The target was an AAA+ superfamily protein from Indibacter alkaliphilus, possibly a single domain of it. The site combined a largely hydrophobic patch of β-strands, a neighbouring helix and the loops around them.

Target sequence: MKIHFARGAVFENLILTEILKNELNQGQKPNVYYWRDNHQNVVDIIQEKNSKLIAYEIKSSETYHLDFLKGLKYIKKLAPDTTLKLIYAGELYQEREGIQIRNWKNLE

Starting nanobody: QVQLVESGGGLVQPRGSLRLSCAASGFTFSLLGRSWYRQAPGKEREMVSTISSDSKYINYSDSVKGRFTISRDNAKNTVYLHMNSLKPEDTAVYYCNAPPPRNMPWGQGTQVTVSS

In silico complex, binder last:
Amino acid sequence: MKIHFARGAVFENLILTEILKNELNQGQKPNVYYWRDNHQNVVDIIQEKNSKLIAYEIKSSETYHLDFLKGLKYIKKLAPDTTLKLIYAGELYQEREGIQIRNWKNLE
Amino acid sequence: QVQLVESGGGLVQPRGSLRLSCAASGFTFSLLGRSWYRQAPGKEREMVSTISSDSKYINYSDSVKGRFTISRDNAKNTVYLHMNSLKPEDTAVYYCNAPPPRNMPWGQGTQVTVSS
């Protein structure tokens, strides 16, 4: 089933809900925080899991653009042991520059 | 809950020194960068210095470069700002927080006053 997202905020809430559901289904308390501001978001969501950080940049686009990685690269500098994920609506499944690129239906 | 508690401020004469401390609780301190900010009366809060979680990336604003040193002790969940060669212009309330783009709720800060 193809899901159409009219706005990025709806897509972000969907991704957040899946993260929280996965943690609760595993019997874990989610430690999830927004990491954005009113001017320019670096990344959308930060999660603490197993003494590691996971940073999620979320784009509702089906088309990959290189500028999607800007915020994750900044986090890589500030917190180098962080797992970095770009979640979007397209089909790439790969790693570029230490950043995992994933479709919204496959956050792993 | 994340709490950030700033301390170490006080009244100091010009060219004096102070060490500020930022103690953190809650969110795992060692995994995240930290920044010091300051706000002088009538001015906007400005970033002073940033340190990465592994201390390998450190940045200073031009106004404090060469005089202030940021460091961290992950075993104590504490970030420090060593302030040397203090000037009256350094008078401000100093705060610590996560680096931009998103700050966590601000603490009460610690007042630094450099006599003129």
């Amino acid at each position: 089933m193809k899901i159409h997202f009219a706005r990025g905020a709806v897509f972000e809430n969907l991704i957040l809900t899946e993260i929280l559901k996965n943690e609760l289904n595993q019997g874990q308390k989610p430690n999830v925080y927004y990491w954005r501001d009113n001017h320019q978001n670096v990344v959308d969501i930060i999660q603490e899991k197993n003494s590691k950080l996971i940073a999620y940049e979320i784009k509702s686009s089906e088309t990959y653009h290189l500028d999607f990685l800007k915020g994750l690269k900044y986090i890589k500098k500030l917190a180098p042991d962080t797992t970095l994920k770009l979640i979007y609506a397209g089909e790439l499944y790969q790693e570029r520059e230490g950043i995992q690129i994933r479709n919204w239906k496959n956050l792993e | 809950q994340v709490q950030l508690v700033e301390s170490g401020g006080g009244l100091v004469q010009p060219r004096g020194s102070l060490r500020l401390s930022c103690a953190a609780s809650g969110f795992t301190f060692s995994l995240l960068g930290r920044s010091w900010y300051r706000q002088a009366p009538g001015k906007e809060r400005e970033m002073v210095s940033t340190i990465s979680s592994d201390s390998k990336y450190i940045n200073y604003s031009d106004s404090v470069k060469g005089r202030f040193t940021i460091s961290r002790d992950n075993a104590k969940n504490t970030v420090y700002l060593h302030m040397n060669s203090l000037k009256p212009e350094d008078t401000a309330v100093y705060y610590c927080n996560a680096p931009p783009p998103r700050n966590m709720p601000w603490g009460q800060g610690t007042q630094v006053t450099v006599s003129s």

Numbering is sequential along each chain and follows no antibody scheme. All structures and outcomes here were computed, not measured, with each effect read from how a predicted interface scored. Every mutant changed the nanobody and was compared with the parent, the best design up to that point.

The starting nanobody set CDR1 against target W35, E48 and S51 to L53, CDR2 against K77, L78 and P80, and CDR3 against W35, V42, Y74 and L78.

T28S+S53T scored above the starting design and became the parent. In CDR1, S28 gave up threonine's hydrogen bond to target E48. In CDR2, T53 kept the main-chain hydrogen bond with target L78, added another to that backbone and packed on A79. The gain probably came from threonine offering both a hydroxyl and a methyl at the helix end.

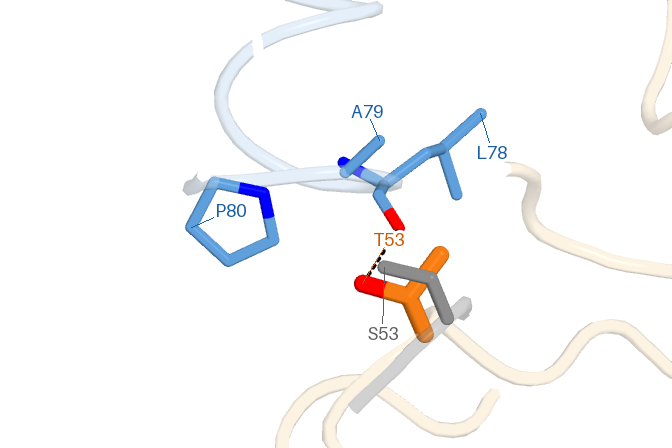
S53T beside target L78, A79 and P80, with the old side chain gray, the new one orange and the target's residues blue. Each close-up shows one of several predicted models, with close polar atoms joined by dashes; the text counts only contacts that most of the models share.

F27Y+L31V, both in CDR1, made a poorer predicted binder. F27 had rested on target Y33 and E48, and L31 on target S51, K52 and L53. The shorter valine may have fallen short of that surface, but the mutant had no reliable pose to inspect.

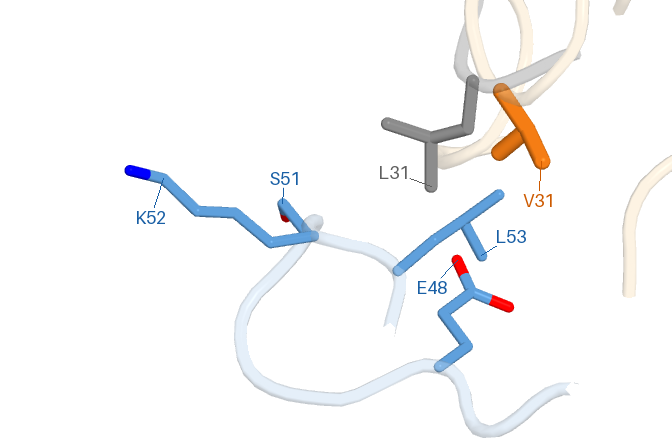
L31V with target E48, S51, K52 and L53.

With S52K+P101H, the modelled interaction got much weaker. CDR2's S52 had touched target L78, and CDR3's P101 target D37 and V42. A long, charged lysine seemed ill suited to a spot against leucine, though no dependable placement emerged to show it.

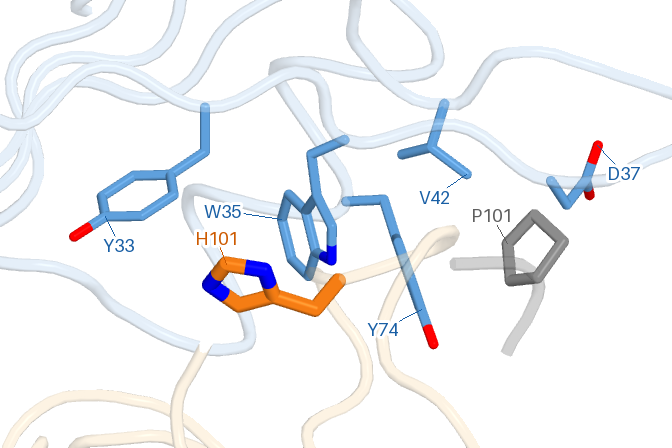
P101H, laid onto the parent's pose, near target W35, D37 and V42.

The CDR1 pair F27T+L32F scored below the parent. It removed the ring that had met target Y33 and E48 and enlarged the leucine lying on target W35 and L53. The pose was too uncertain to tell which mattered.

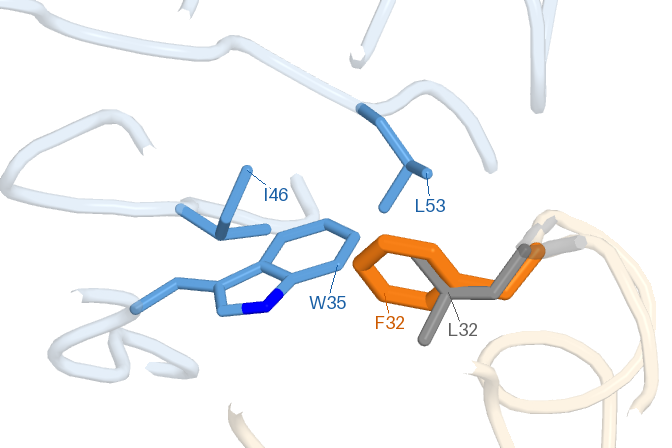
L32F with target W35, I46 and L53.

The modelled interface deteriorated sharply with G33M+R102V. G33 in CDR1 had only grazed target L78, while R102 in CDR3 had lain on target W35. Methionine might have crowded the space glycine left, but this mutant could not be placed with confidence either.

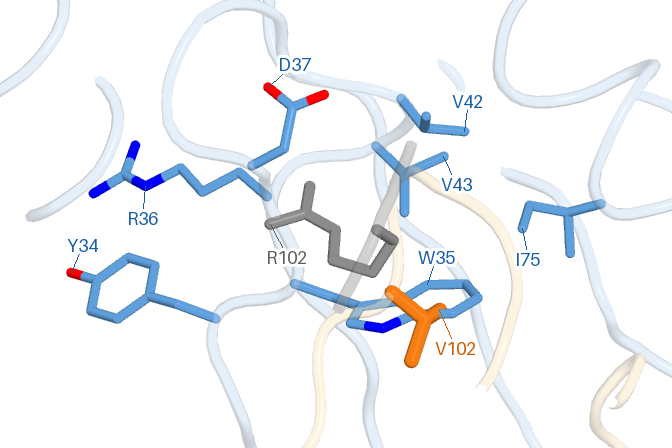
R102V, superposed on the parent's pose, near target Y34, W35 and V43.

P100I+R102Y, both in CDR3, was a better predicted binder and was carried forward. P100 had made a backbone hydrogen bond to target Y74, whereas I100 packed on Y74 and V42. Y102 kept the contact with target W35, spread onto Y34, V43 and I46, and hydrogen-bonded to the V43 backbone. Both side chains plausibly covered more of the hydrophobic surface, and neither could claim the credit alone.

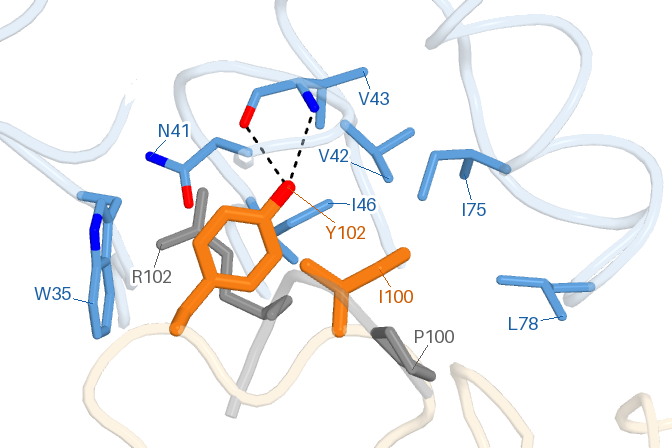
R102Y and P100I, with the old binder laid onto the new pose, among target W35, V42, V43 and I46.

L32W+G33P in CDR1 strengthened the modelled interaction and gave the next parent. L32 had by then packed only on target L53, while the broad indole also reached target Y33 and I46. P33 settled against target L78, which glycine had merely brushed, and may have stiffened the loop. Elsewhere, nanobody S28 hydrogen-bonded to target E48, and N103 paired its backbone with that of target Y34.

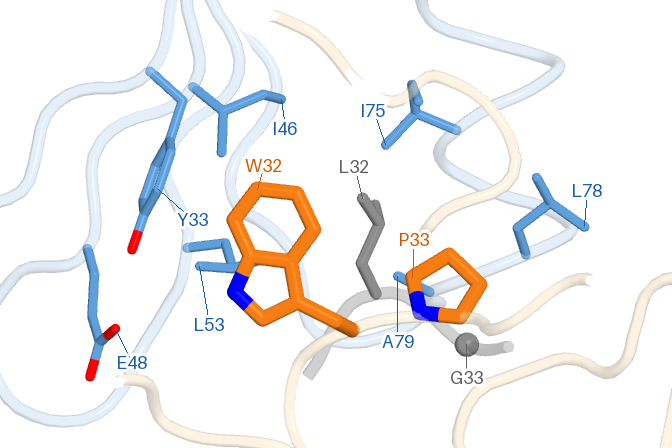
L32W and G33P with target Y33, I46, L53 and L78.

P99G+Y102W in CDR3 scored level with the parent and was not kept. Glycine lost most of proline's contact with target L78. W102 stayed on target Y33, V43 and I46 but traded Y34, W35 and the hydrogen bond for N41 and I45. Nanobody I100 gained target I75 and L78, so gains and losses may have cancelled.

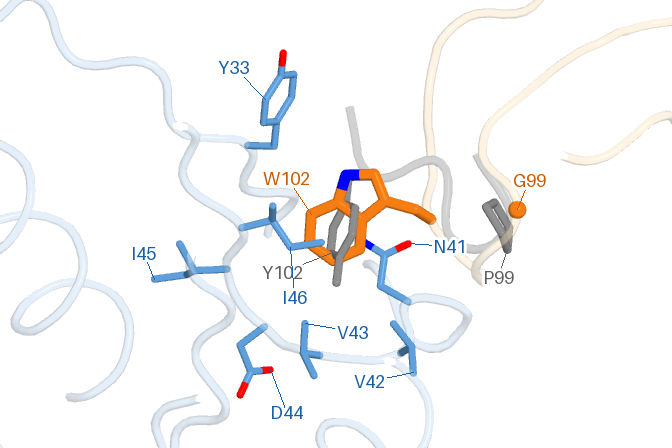
Y102W and P99G, with target Y33, N41, V43, I45 and I46.

T53S+P101K left the modelled interface about as good as before, so the parent stood. In CDR2, serine kept the main-chain bond to target L78 but lost A79. In CDR3, lysine lay on target W35 as proline had, presumably through its aliphatic stem. Threonine's methyl thus looked dispensable in this setting.

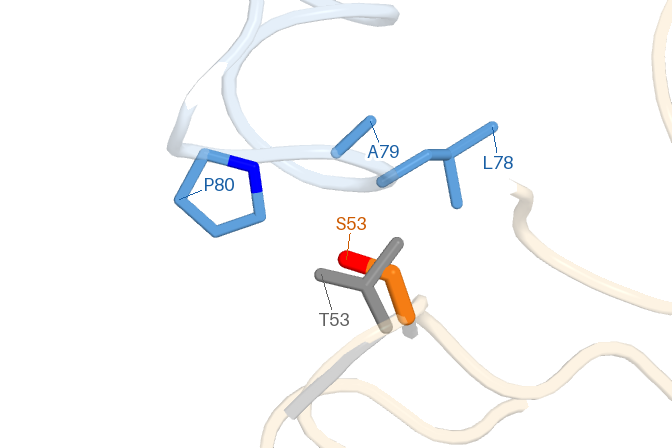
T53S beside target L78, A79 and P80.

P33Y+Y102I was a far poorer predicted binder. The new CDR1 tyrosine still touched target L78 and both packed on and hydrogen-bonded to W35, but the pose shifted. I102 retained only target Y34, and nanobody residues 99 to 101 lost contacts with target L78, V42 and W35. The added ring may have displaced CDR3.

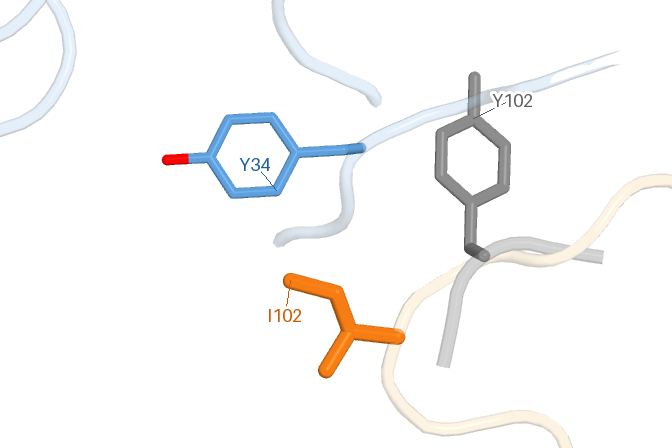
Y102I next to target Y34, with the old binder laid onto the new pose.

Y57I+Y102G scored about the same as the parent, which was retained. In CDR2, I57 held target L78 but let go of K77. G102 barely reached target Y34 and W35, giving up the tyrosine's packing and hydrogen bond. New contacts may have compensated, from nanobody T50 and T53 to target L78 and from I100 to target I46. For all its contacts, Y102 appeared not to be essential.

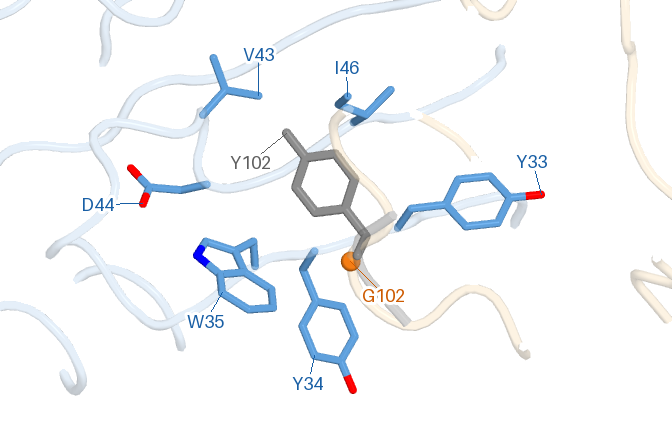
Y102G with target Y33, Y34, W35, V43 and I46.

The modelled interaction weakened with P33W+P101N. The CDR1 tryptophan reached beyond target L78 to W35, I46, I75 and A79, yet the pose moved. N101 left target W35, while nanobody P99 lost target L78 and I100 lost V42. As with tyrosine, bulk at position 33 seemed to win contacts at CDR3's expense.

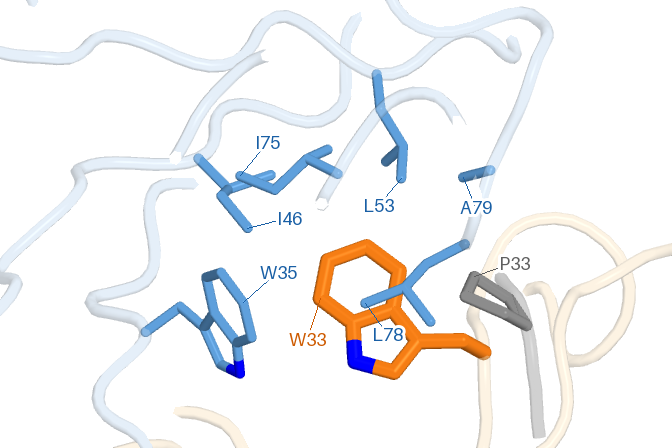
P33W among target W35, I46, I75, L78 and A79.

W32L+Y102R, which restored two starting residues, scored below the parent. Leucine scarcely met target L53, where tryptophan had spanned target Y33, I46 and L53, and arginine only skimmed target W35 and R36. Since position 102 had tolerated glycine, the lost CDR1 indole was the likelier cause, though arginine's charge could have contributed.

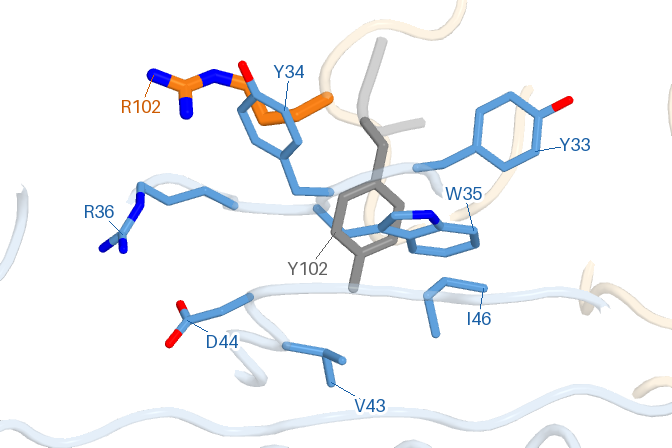
Y102R with target Y34, W35, R36 and V43.

With W32I+N103W, the modelled interface deteriorated badly. I32 made only a glancing contact with target L53. In CDR3, W103 found target I46 and I75, but the backbone pairing with Y34 disappeared, as did Y102's contacts with target Y33 and Y34. An indole here apparently could not replace what was lost.

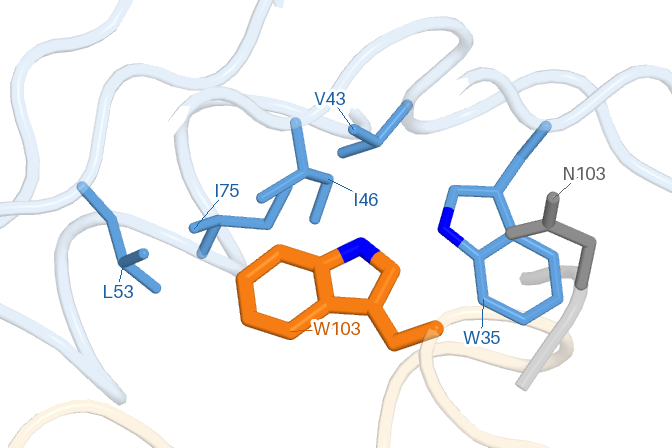
N103W near target W35, I46 and I75, with the old binder laid onto the new pose.

W32V+T53P fell far below the parent, and its pose was unreliable. Valine was presumably too small to bridge target Y33, I46 and L53. Proline, lacking both an amide hydrogen and a hydroxyl, might also have disrupted CDR2's hydrogen bonding to target L78.

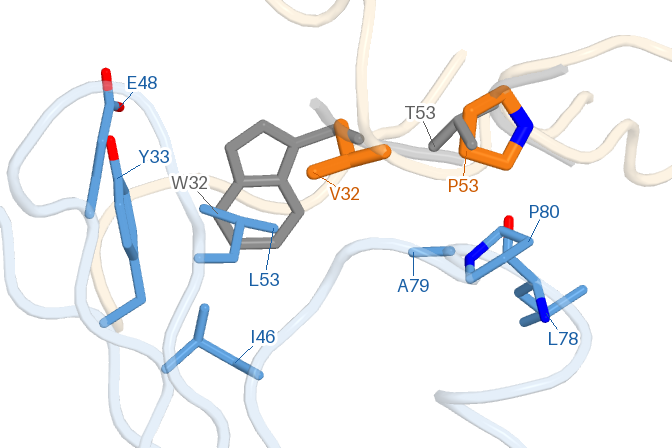
W32V and T53P, laid onto the parent's pose, with target Y33, I46, L53 and L78.

Y57K+N103M made the modelled interaction much weaker. Y57 had packed on target K77 and L78, whereas lysine hardly touched K77, perhaps repelled by the like charge. M103 lost the backbone pairing with target Y34 and found no stable partner. The pose shifted, and nanobody Y102 lost its bond to target V43.

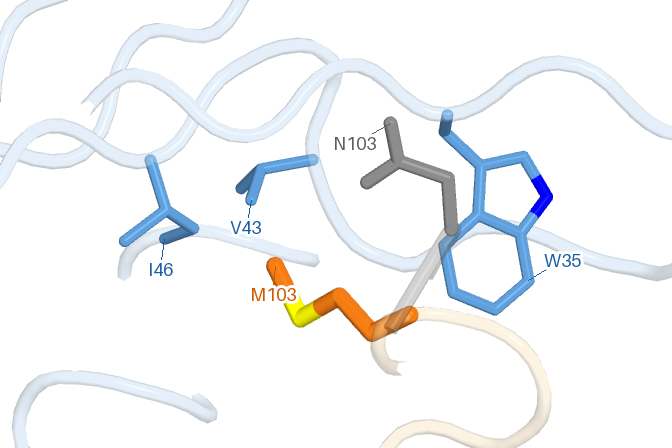
N103M near target W35, V43 and I46, with the old binder laid onto the new pose.

Y57Q+P101W improved the modelled interface and became the parent. The neutral glutamine in CDR2 kept target K77 but released L78, which nanobody T50 now touched. In CDR3, W101 covered target Y33 as well as W35, and I100 moved from target V42 to I46 and I75. Packing between aromatic rings was an attractive explanation, although the two changes were not separated.

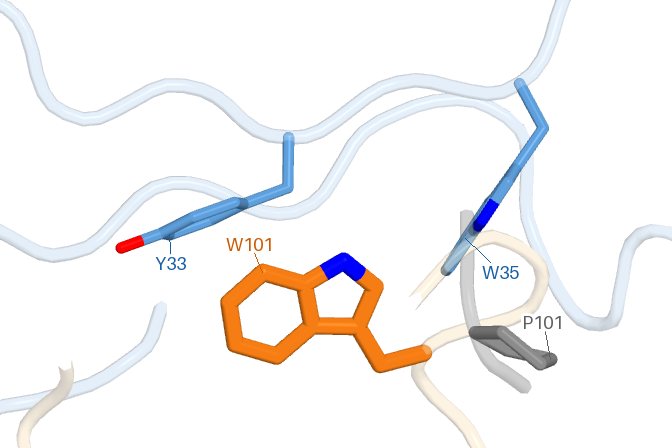
P101W with target Y33 and W35.

T50Y+T53I in CDR2 was a much poorer predicted binder, with no trustworthy pose. T50 had packed on target L78, and T53 had bonded to the L78 backbone and touched A79. Larger side chains may not have fitted so close to the helix, and isoleucine also removed a hydroxyl.

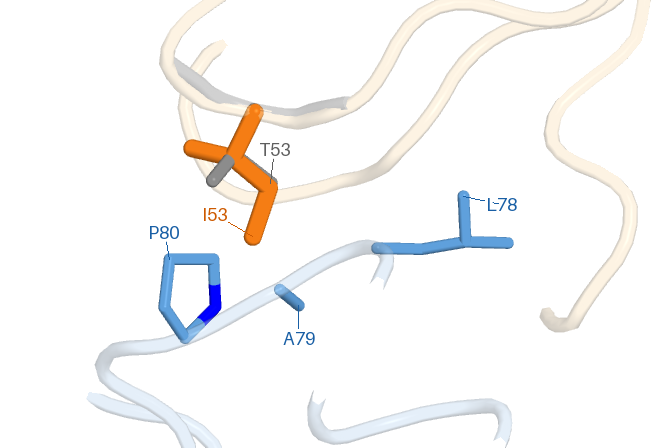
T53I, superposed on the parent's pose, beside target L78, A79 and P80.

S52Y+Y102V scored far below the parent. The CDR2 tyrosine added target K77 to serine's contact with L78, but nanobody T50 lost L78. V102 kept target W35 while exchanging N38 and Q40 for N41. Crowding in CDR2 was possible, but these contacts did not explain so large a drop.

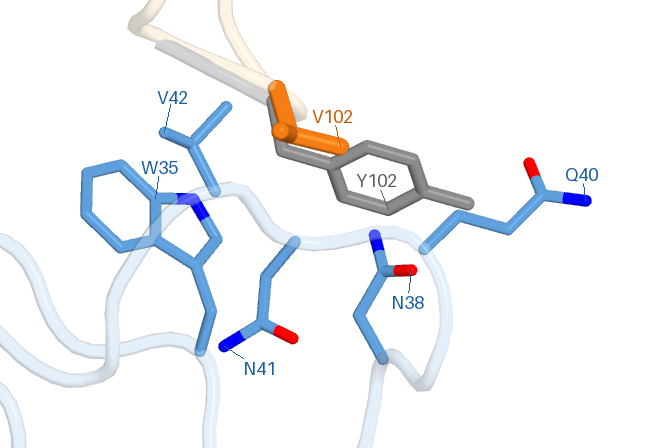
Y102V with target W35, N38, Q40 and N41.

The best design overall was therefore the Y57Q+P101W mutant, carrying T28S+L32W+G33P+S53T+Y57Q+P100I+P101W+R102Y relative to the start. It scored far above the starting nanobody, and its predicted interface was moderately confident.

Final nanobody: QVQLVESGGGLVQPRGSLRLSCAASGFSFSLWPRSWYRQAPGKEREMVSTISTDSKQINYSDSVKGRFTISRDNAKNTVYLHMNSLKPEDTAVYYCNAPIWYNMPWGQGTQVTVSS

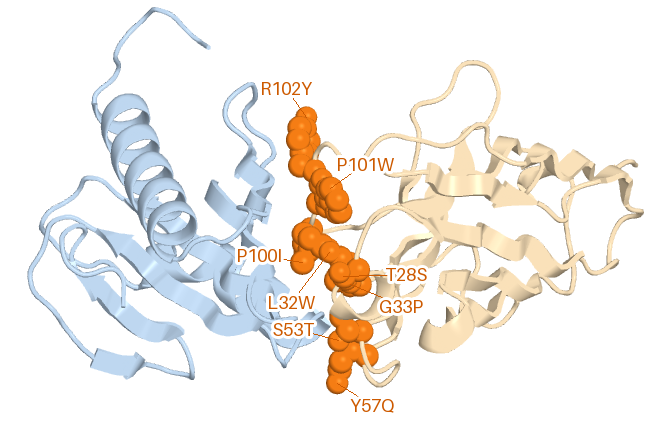
The final complex, with the target pale blue, the nanobody pale orange and side chains that differ from the start as orange spheres.

Because changes came in pairs, the preferences at single positions remained inferences. The predictions favored covering the target's hydrophobic strands with large rings, with nanobody W32 on target Y33, I46 and L53, and W101 on target Y33 and W35. Nanobody I100 supplied aliphatic packing against target I46, Y74 and I75, while L31 lay along target S51 to L53 and S28 hydrogen-bonded to E48. Around target L78, they favored compact nanobody residues: P33, T50, S52, P99, and threonine or serine at 53 with its main-chain hydrogen bond. Position 57, facing target K77, suited a neutral side chain. Position 102 accepted tyrosine, tryptophan or even glycine, although mutants with isoleucine, valine or a restored arginine there scored lower.

The predictions argued against aliphatic replacements for nanobody W32, bulk at 33, 50 or 52, proline or isoleucine at 53, lysine at 57, and large hydrophobic replacements for N103. Above all, they favored broad side chains over the target's strands and small ones beside L78 at the end of its helix.